The binder covers a patch of β-strands and adjoining loops on the Tubby C-terminal domain-containing protein from Bacillaceae, where leucine, valine and tyrosine side chains lie among polar and acidic ones. The binder is a nanobody, and its residues are numbered sequentially along the chain, not by an antibody scheme. All structures and binding outcomes described here are computed, and none has been measured.

Target sequence, possibly one domain of the protein: MSFDFFYDVPTRITSNVEIDILNKDRKVEYQIQKYHRNIWQKLLALHFTTWFINVSLKDMNETKLEVAEDIGVAKRKWKLNGLSELQGVILTDTSKFKMSEKKLEFSYQGKQYLISKQTSSKQTSFYEGTDLIVVMEENSKTPPRTNYITLEKESCLPIPTILTMLHLFEIGV

Starting nanobody: QLQLVESGGGLVQAGGSMRLSCAASRNIRNYNVGWHRQAPGKQRELVAKIMHRFIEYADSVKGRFTISRDNTKNTVYLQMNSLKVEDTAVYYCAAKLIPLDEEYWGQGTQVTVSS

Here is the predicted structure of the unmutated complex.
Amino acid sequence: MSFDFFYDVPTRITSNVEIDILNKDRKVEYQIQKYHRNIWQKLLALHFTTWFINVSLKDMNETKLEVAEDIGVAKRKWKLNGLSELQGVILTDTSKFKMSEKKLEFSYQGKQYLISKQTSSKQTSFYEGTDLIVVMEENSKTPPRTNYITLEKESCLPIPTILTMLHLFEIGV
Amino acid sequence: QLQLVESGGGLVQAGGSMRLSCAASRNIRNYNVGWHRQAPGKQRELVAKIMHRFIEYADSVKGRFTISRDNTKNTVYLQMNSLKVEDTAVYYCAAKLIPLDEEYWGQGTQVTVSS
């Protein structure tokens, strides 16, 4: 089985631990991290641990290539605020019954996008319209685990943006 | 809107082979297509499914059954080898288009495995 990227999801050692994303040559190409924007988000997250999940991804030159910031009030939503042309795009948690299926949706340049995972599955599927463009496969249902990412079809989405959204889906949806 | 027609069922001796076909009324390339079965008095269960290069089998049929797809004929096949009496069921073809939450089912075809 081939893959394009992979990264390890550690058991909870510390919050906001920086995670290396390796390419198929096993070289670190990106680093991704959960963070809280301010002390108020951090304090509230101690009580509501799934709140205020922000994700940033950087290259090996410390340049933040993509950022997803939690903007949810009534519904779980994130705004992309990195260097990509997707700046300002809103990602929405559209899951209805998270015991069975998780969903994250957005629109960009007239196309609809969906990241989905059945809770019983080890596979996360990323669609552009009806086309499967990316698959993320976990090697274990419980941490520690490795996530393997395969680019199935070429898309207009930049790779840093894809990786940021997949990790956001993993930890925030 | 999408019609699925199963064929290929019938009577077969244990240890024998049979191939089921599921013909779709239009292109199913982007569909998650699967075979399900329901034995008398039992709940419907997934047998096999195919989506692009990703294939999944139920443990009870792994190594004996093979799912494949011919997109030029809009048809999905289930090759069933080393058939057992407990494989006796009505076999249904189902196609799901996940991004649009569309799901379609065929009418089913009977497979009977005699000892």
């Amino acid at each position: 089985m081939s893959f394009d990227f992979f990264y390890d999801v550690p058991t909870r050692i510390t919050s906001n631990v920086e995670i290396d994303i390796l390419n198929k040559d096993r070289k670190v190409e990106y680093q991704i991290q959960k963070y809280h924007r301010n002390i108020w988000q951090k304090l509230l997250a101690l009580h509501f641990t799934t709140w205020f999940i922000n994700v940033s991804l950087k290259d090996m030159n410390e340049t933040k290539l993509e950022v997803a910031e939690d903007i949810g009030v009534a519904k779980r939503k994130w705004k992309l605020n990195g260097l990509s042309e997707l700046q300002g795009v809103i990602l929405t948690d559209t899951s209805k019954f998270k015991m069975s299926e998780k969903k994250l949706e957005f629109s960009y340049q007239g196309k609809q996008y969906l990241i989905s995972k059945q809770t019983s599955s080890k596979q996360t599927s990323f669609y552009e319209g009806t086309d499967l463009i990316v698959v993320m496969e976990e090697n274990s249902k419980t941490p520690p685990r490795t996530n393997y990412i395969t680019l199935e079809k070429e898309s207009c989405l930049p790779i840093p943006t894809i990786l940021t959204m997949l990790h956001l889906f993993e930890i925030g949806v | 809107q999408l019609q699925l027609v199963e064929s290929g069922g019938g009577l077969v001796q244990a240890g024998g082979s049979m191939r089921l076909s599921c013909a779709a009324s239009r292109n199913i390339r982007n569909y998650n297509v699967g075979w399900h079965r329901q034995a008398p008095g039992k709940q419907r269960e997934l047998v096999a499914k195919i989506m692009h290069r990703f294939i999944e089998y139920a443990d009870s049929v792994k190594g004996r059954f093979t799912i494949s797809r011919d997109n030029t004929k809009n048809t999905v096949y289930l090759q069933m080898n080393s058939l057992k009496v407990e494989d006796t069921a009505v076999y249904y073809c189902a196609a799901k288009l996940i991004p649009l939450d569309e799901e379609y089912w065929g009418q089913g075809t009977q497979v009977t495995v005699s000892s």

At the start, the binder's CDR2 loop lies against target Y127, L132, V135, E137 and E152. CDR3 rests on target Y127, G129 and T130, and CDR1 reaches target T130 and D131. Each variant is made from the current lead, the best design so far, and compared with it.

The first variant combines R53->N with F54->L in CDR2 and is a poorer predicted binder. In the starting design, R53 forms a salt bridge with target E152, while F54 lies against target L132, V135, E137 and E152. The mutations remove a positive charge and a broad aromatic face together, and the variant has no reliable pose, so their effects cannot be separated.

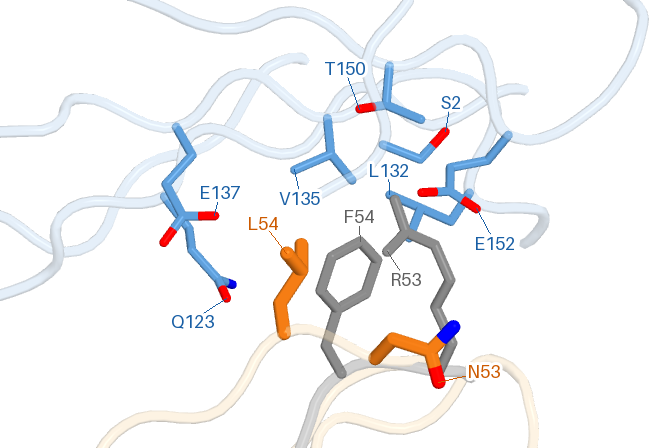
R53->N and F54->L near target L132, V135, E137 and E152, with old side chains in gray, new ones in orange and target residues in blue. Here and below, any dashes link polar atoms that lie close in one sampled model; a bond that most other predictions lack is treated as absent in the text.

N30->Y, in CDR1, ranks lower. The asparagine hydrogen-bonds to target T130 and D131 and sits snugly against T130. Where the tyrosine would settle is uncertain, but its ring is probably too bulky for such a close approach to the target loop.

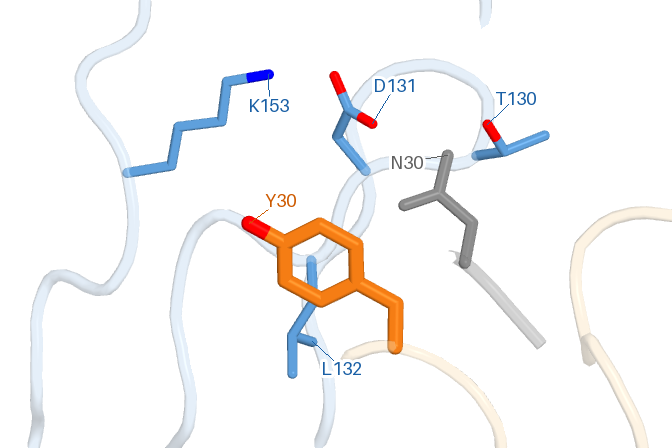
N30->Y beside target T130, D131 and L132.

With I98->H in CDR3, the modelled interface deteriorates sharply. Isoleucine lays a branched hydrocarbon side chain against target Y127. No dependable pose emerges for the variant, but a flat, more polar imidazole plausibly makes a poor substitute in this hydrophobic contact.

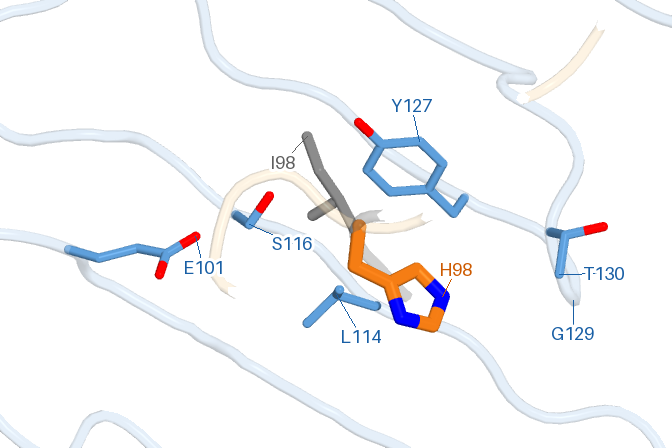
I98->H near target L114, S116 and Y127, with the variant laid onto the earlier design's pose.

N30->H is predicted to weaken binding. Histidine can donate and accept hydrogen bonds, as the asparagine does with target T130 and D131, yet the complex cannot be placed with confidence. Taken with the tyrosine result, this suggests that size and geometry matter here as well as polarity.

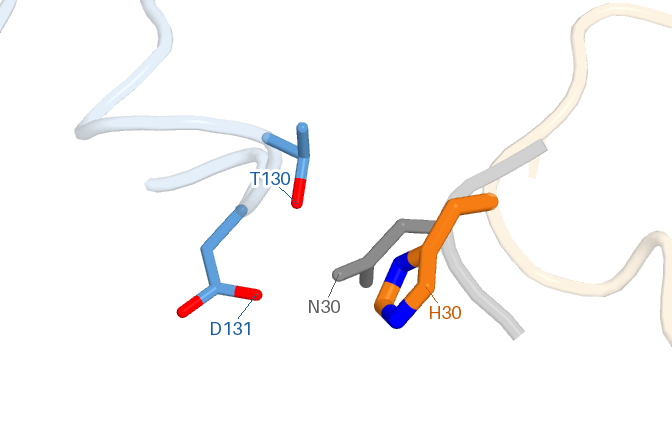
N30->H beside target T130 and D131.

The R53->G variant is inferior by the score, so the starting design remains the current lead. Glycine has no side chain to pair with target E152, and it also loosens the backbone. Without a trustworthy pose, the lost salt bridge cannot simply be blamed, since a floppier CDR2 could explain the result.

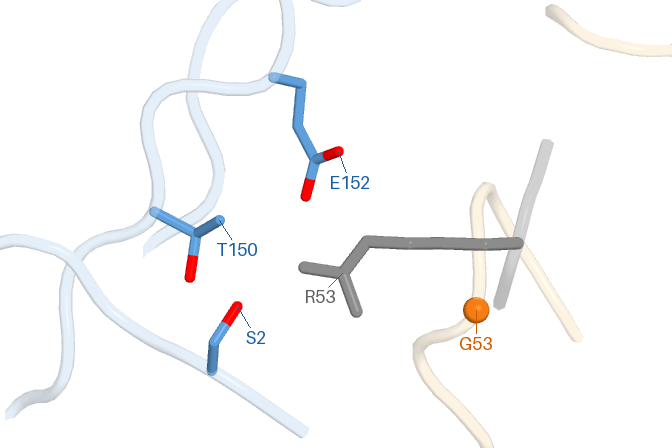
R53->G near target S2, T150 and E152.

H52->A gives a better predicted binder and becomes the current lead. The histidine leans on target L132, whereas the alanine sits against target E152. CDR1 gains contacts too: binder R29 hydrogen-bonds to the backbone of target E152, and binder N30 bonds through its own backbone to target Y127 and presses against D131. The smaller side chain may let both loops seat more closely, showing how a mutation can act beyond its own position.

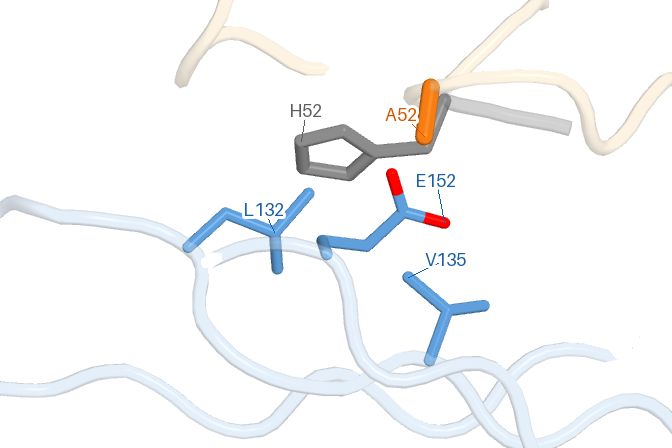
H52->A near target L132, V135 and E152, with the old binder laid onto the new pose.

N30->S leaves the ranking essentially unchanged and is not carried forward. Serine preserves the backbone hydrogen bond to target Y127 and the bonds to the backbone of target T130 and L132, but lacks the one to D131. Nearby, binder R29 loses its bond to target E152 and approaches the like-charged target K153. Despite these shifts, a small polar residue seems able to do most of the asparagine's work.

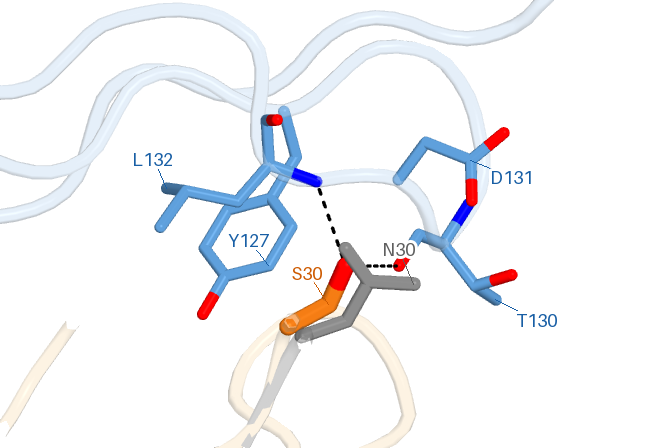
N30->S among target Y127, T130, D131 and L132.

Together, R29->Y and P99->Q rank far lower. In the current lead, R29 hydrogen-bonds to the backbone of target L132 and E152, and P99 nestles against target L114 and Y127. The variant, whose pose is uncertain, gives up both a long, charged hydrogen-bond donor and a rigid nonpolar ring. Either loss could contribute.

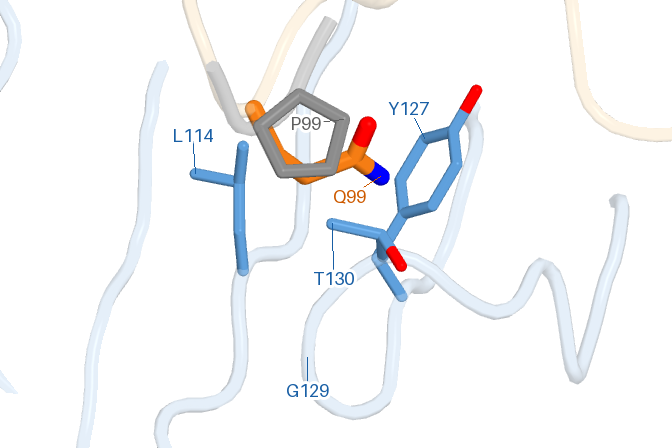
P99->Q near target L114, Y127, G129 and T130.

P99->E on its own is predicted to weaken binding greatly. It puts a flexible, negatively charged side chain where proline meets target L114 and Y127. The new contacts cannot be established, but a carboxylate is costly to bury against such residues, and CDR3 may also depend on proline to hold its shape.

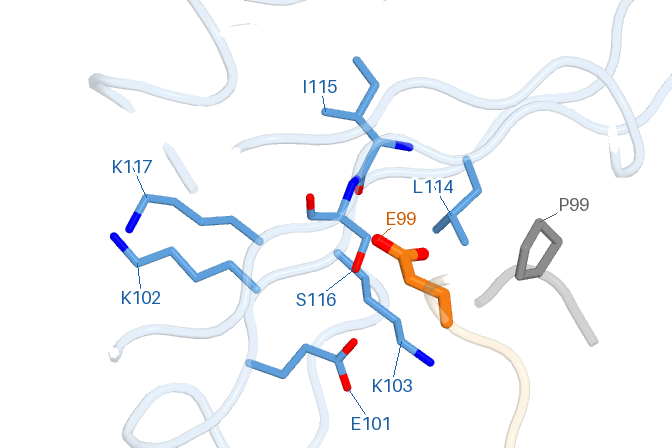
P99->E with target K103, L114 and S116, the variant being laid onto the earlier design's pose.

With M51->I and R53->K, the modelled interface improves, and both mutations join H52->A in the current lead. Methionine touches target S125 and L132, while isoleucine keeps only L132. Lysine retains the arginine's hydrogen bond to the backbone of target S2 but, in this structure, not its salt bridge to E152. Binder E56 gains a hydrogen bond to target Q123. The contacts do not clearly explain the gain, and neither mutation can be credited alone.

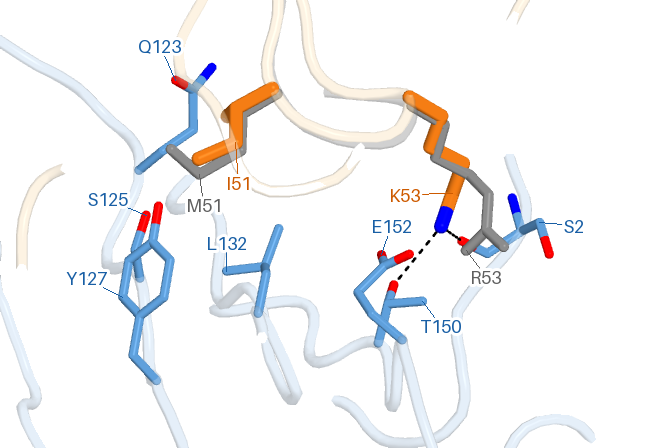
M51->I and R53->K near target S2, S125, L132 and E152.

The variant carrying A52->K and I98->Q is a much poorer predicted binder. A52 had fitted against target E152 and I98 against target Y127, and no convincing pose replaces that arrangement. Lysine might seem a natural partner for a glutamate, but it may be too large for the spot, while glutamine makes a hydrophobic contact polar. The latter would agree with I98->H, though this pair isolates neither effect.

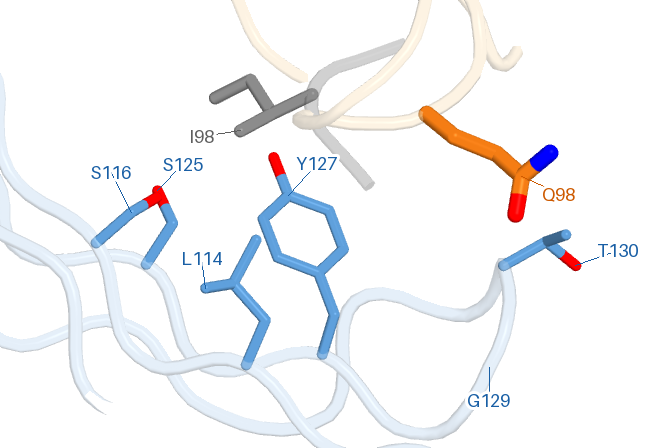
I98->Q near target L114, S116, S125 and Y127.

Pairing A52->V with F54->K is far inferior by the score. In the current lead, A52 touches target E152, and F54 spreads across target Q123, V135, E137 and T150. Valine adds branched bulk, and lysine replaces a flat ring with a flexible charged chain. The variant's placement is unreliable, but the nearby acidic residues do not appear to compensate for the changes in shape.

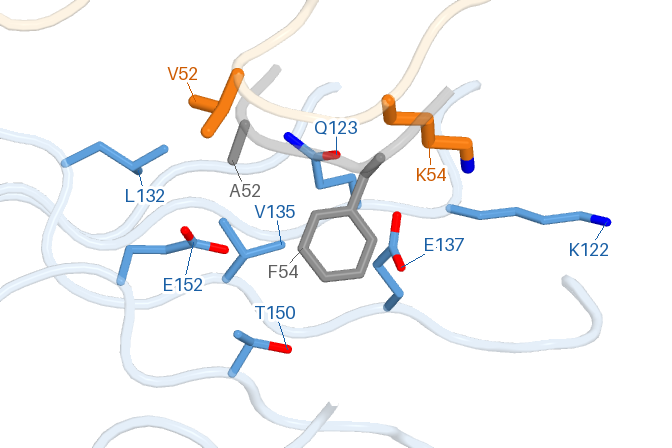
A52->V and F54->K near target Q123, V135, E137, T150 and E152.

When P99->I and L100->F are made together, the modelled interface deteriorates badly. The proline had rested on target L114 and Y127 and the leucine on target T130, while the positions of their replacements are unresolved. Both new residues are nonpolar, so hydrophobicity alone seems insufficient for CDR3. Extra bulk or an altered loop shape could be responsible.

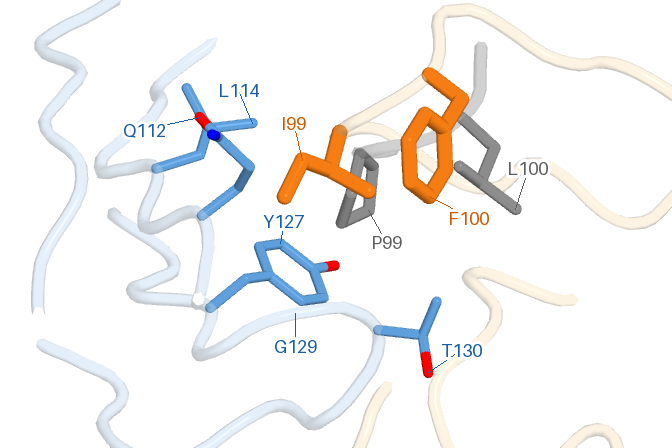
P99->I and L100->F near target L114, Y127 and T130.

I55->P is predicted to strengthen binding greatly and is carried into the current lead. Isoleucine only grazes target Q123 and E137. With proline, the backbones of both binder P55 and F54 hydrogen-bond to target Q123. In exchange, Q123 loses its packing with F54 and its hydrogen bond with binder E56, and binder K53 lets go of target S2. Proline restricts backbone rotation, so it may hold CDR2 in a shape that presents the main chain to this glutamine.

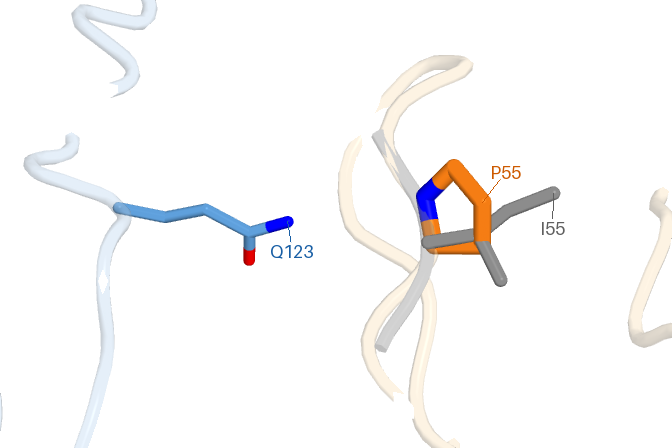
I55->P beside target Q123.

K53->N ranks about level with the current lead, which keeps its lysine. In that design K53 does form a salt bridge with target E152, whereas asparagine makes no lasting contact with the target. The charge pair therefore seems to add little, as is common when water competes for both partners. In hindsight, this points toward F54->L in the first variant and toward flexibility in R53->G, although the surrounding loop has since changed.

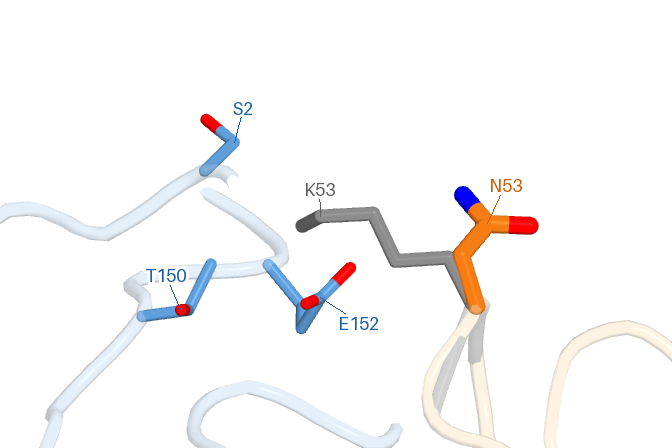
K53->N near target S2, T150 and E152.

P99->M makes a far poorer predicted binder. Methionine keeps the proline's contacts with target L114 and Y127 and also reaches Q112 and G129, while binder K53 loses its salt bridge to target E152. These contacts hardly account for so large a drop. More likely, proline's compact, rigid ring is worth more than the added reach.

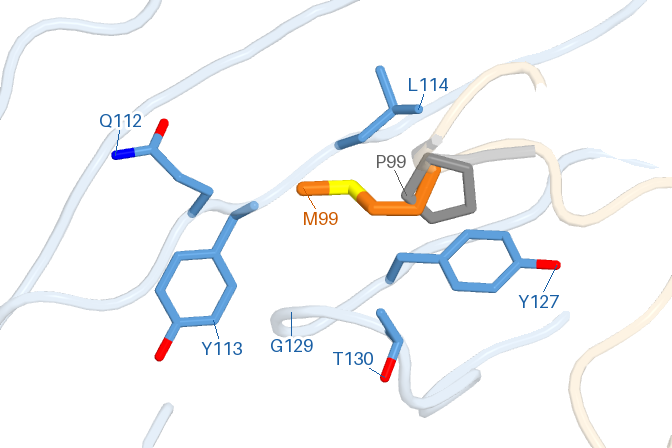
P99->M among target Q112, L114, Y127 and G129.

The combination of E56->D and P99->S ranks much lower. E56 lies against target S121 and Q123 and hydrogen-bonds to S121 and the backbone of K122, but the shorter aspartate keeps only the S121 bond. Serine still touches target Y127 and bonds to the backbone of G129, yet loses L114. Binder I51 and F54 now lean on target Q123, while the F54 backbone bond to it and the K53 salt bridge disappear. Losing proline fits the other results at position 99, though the aspartate may share the cost.

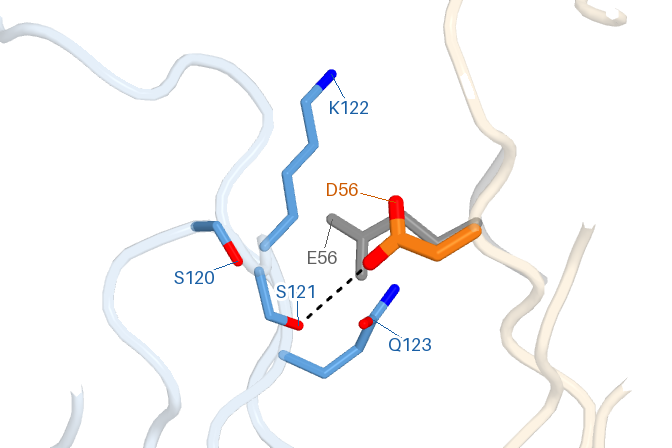
E56->D beside target S121, K122 and Q123.

The best design overall carries M51->I, H52->A, R53->K and I55->P, all in CDR2. It ranks far higher than the start, and its interface is predicted with confidence.

Its sequence: QLQLVESGGGLVQAGGSMRLSCAASRNIRNYNVGWHRQAPGKQRELVAKIIAKFPEYADSVKGRFTISRDNTKNTVYLQMNSLKVEDTAVYYCAAKLIPLDEEYWGQGTQVTVSS

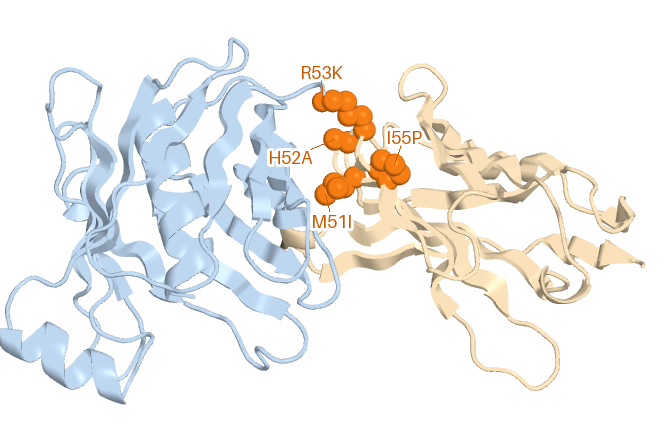
The whole final complex, with the target in pale blue, the binder in pale orange and the side chains that differ from the start as orange spheres.

On this target, the predictions favor a binder that fits nonpolar CDR3 residues onto target L114 and Y127. Binder P99 is the clearest case, since every variant replacing it ranks far lower, whether the substitute is charged, polar or hydrophobic. Beside it, position 98 appears to need a nonpolar side chain such as isoleucine, while binder L97 and L100 cover target T130. In CDR1, position 30 suits a small hydrogen-bonding residue, asparagine or serine, against the target backbone around T130 and L132.

In CDR2, the predictions favor a small alanine at 52, next to target E152, and proline at 55, where the binder backbone meets target Q123. They also support keeping the aromatic F54 over target V135, E137 and T150, a nonpolar residue at 51 on target L132, and the long E56 reaching target S121 and K122, although these positions change only in paired mutations. Position 53 is more forgiving and need not be charged. The changes to avoid are rings at 30, bulk at 52, glycine at 53, polar residues at 98 and loss of the proline at 99.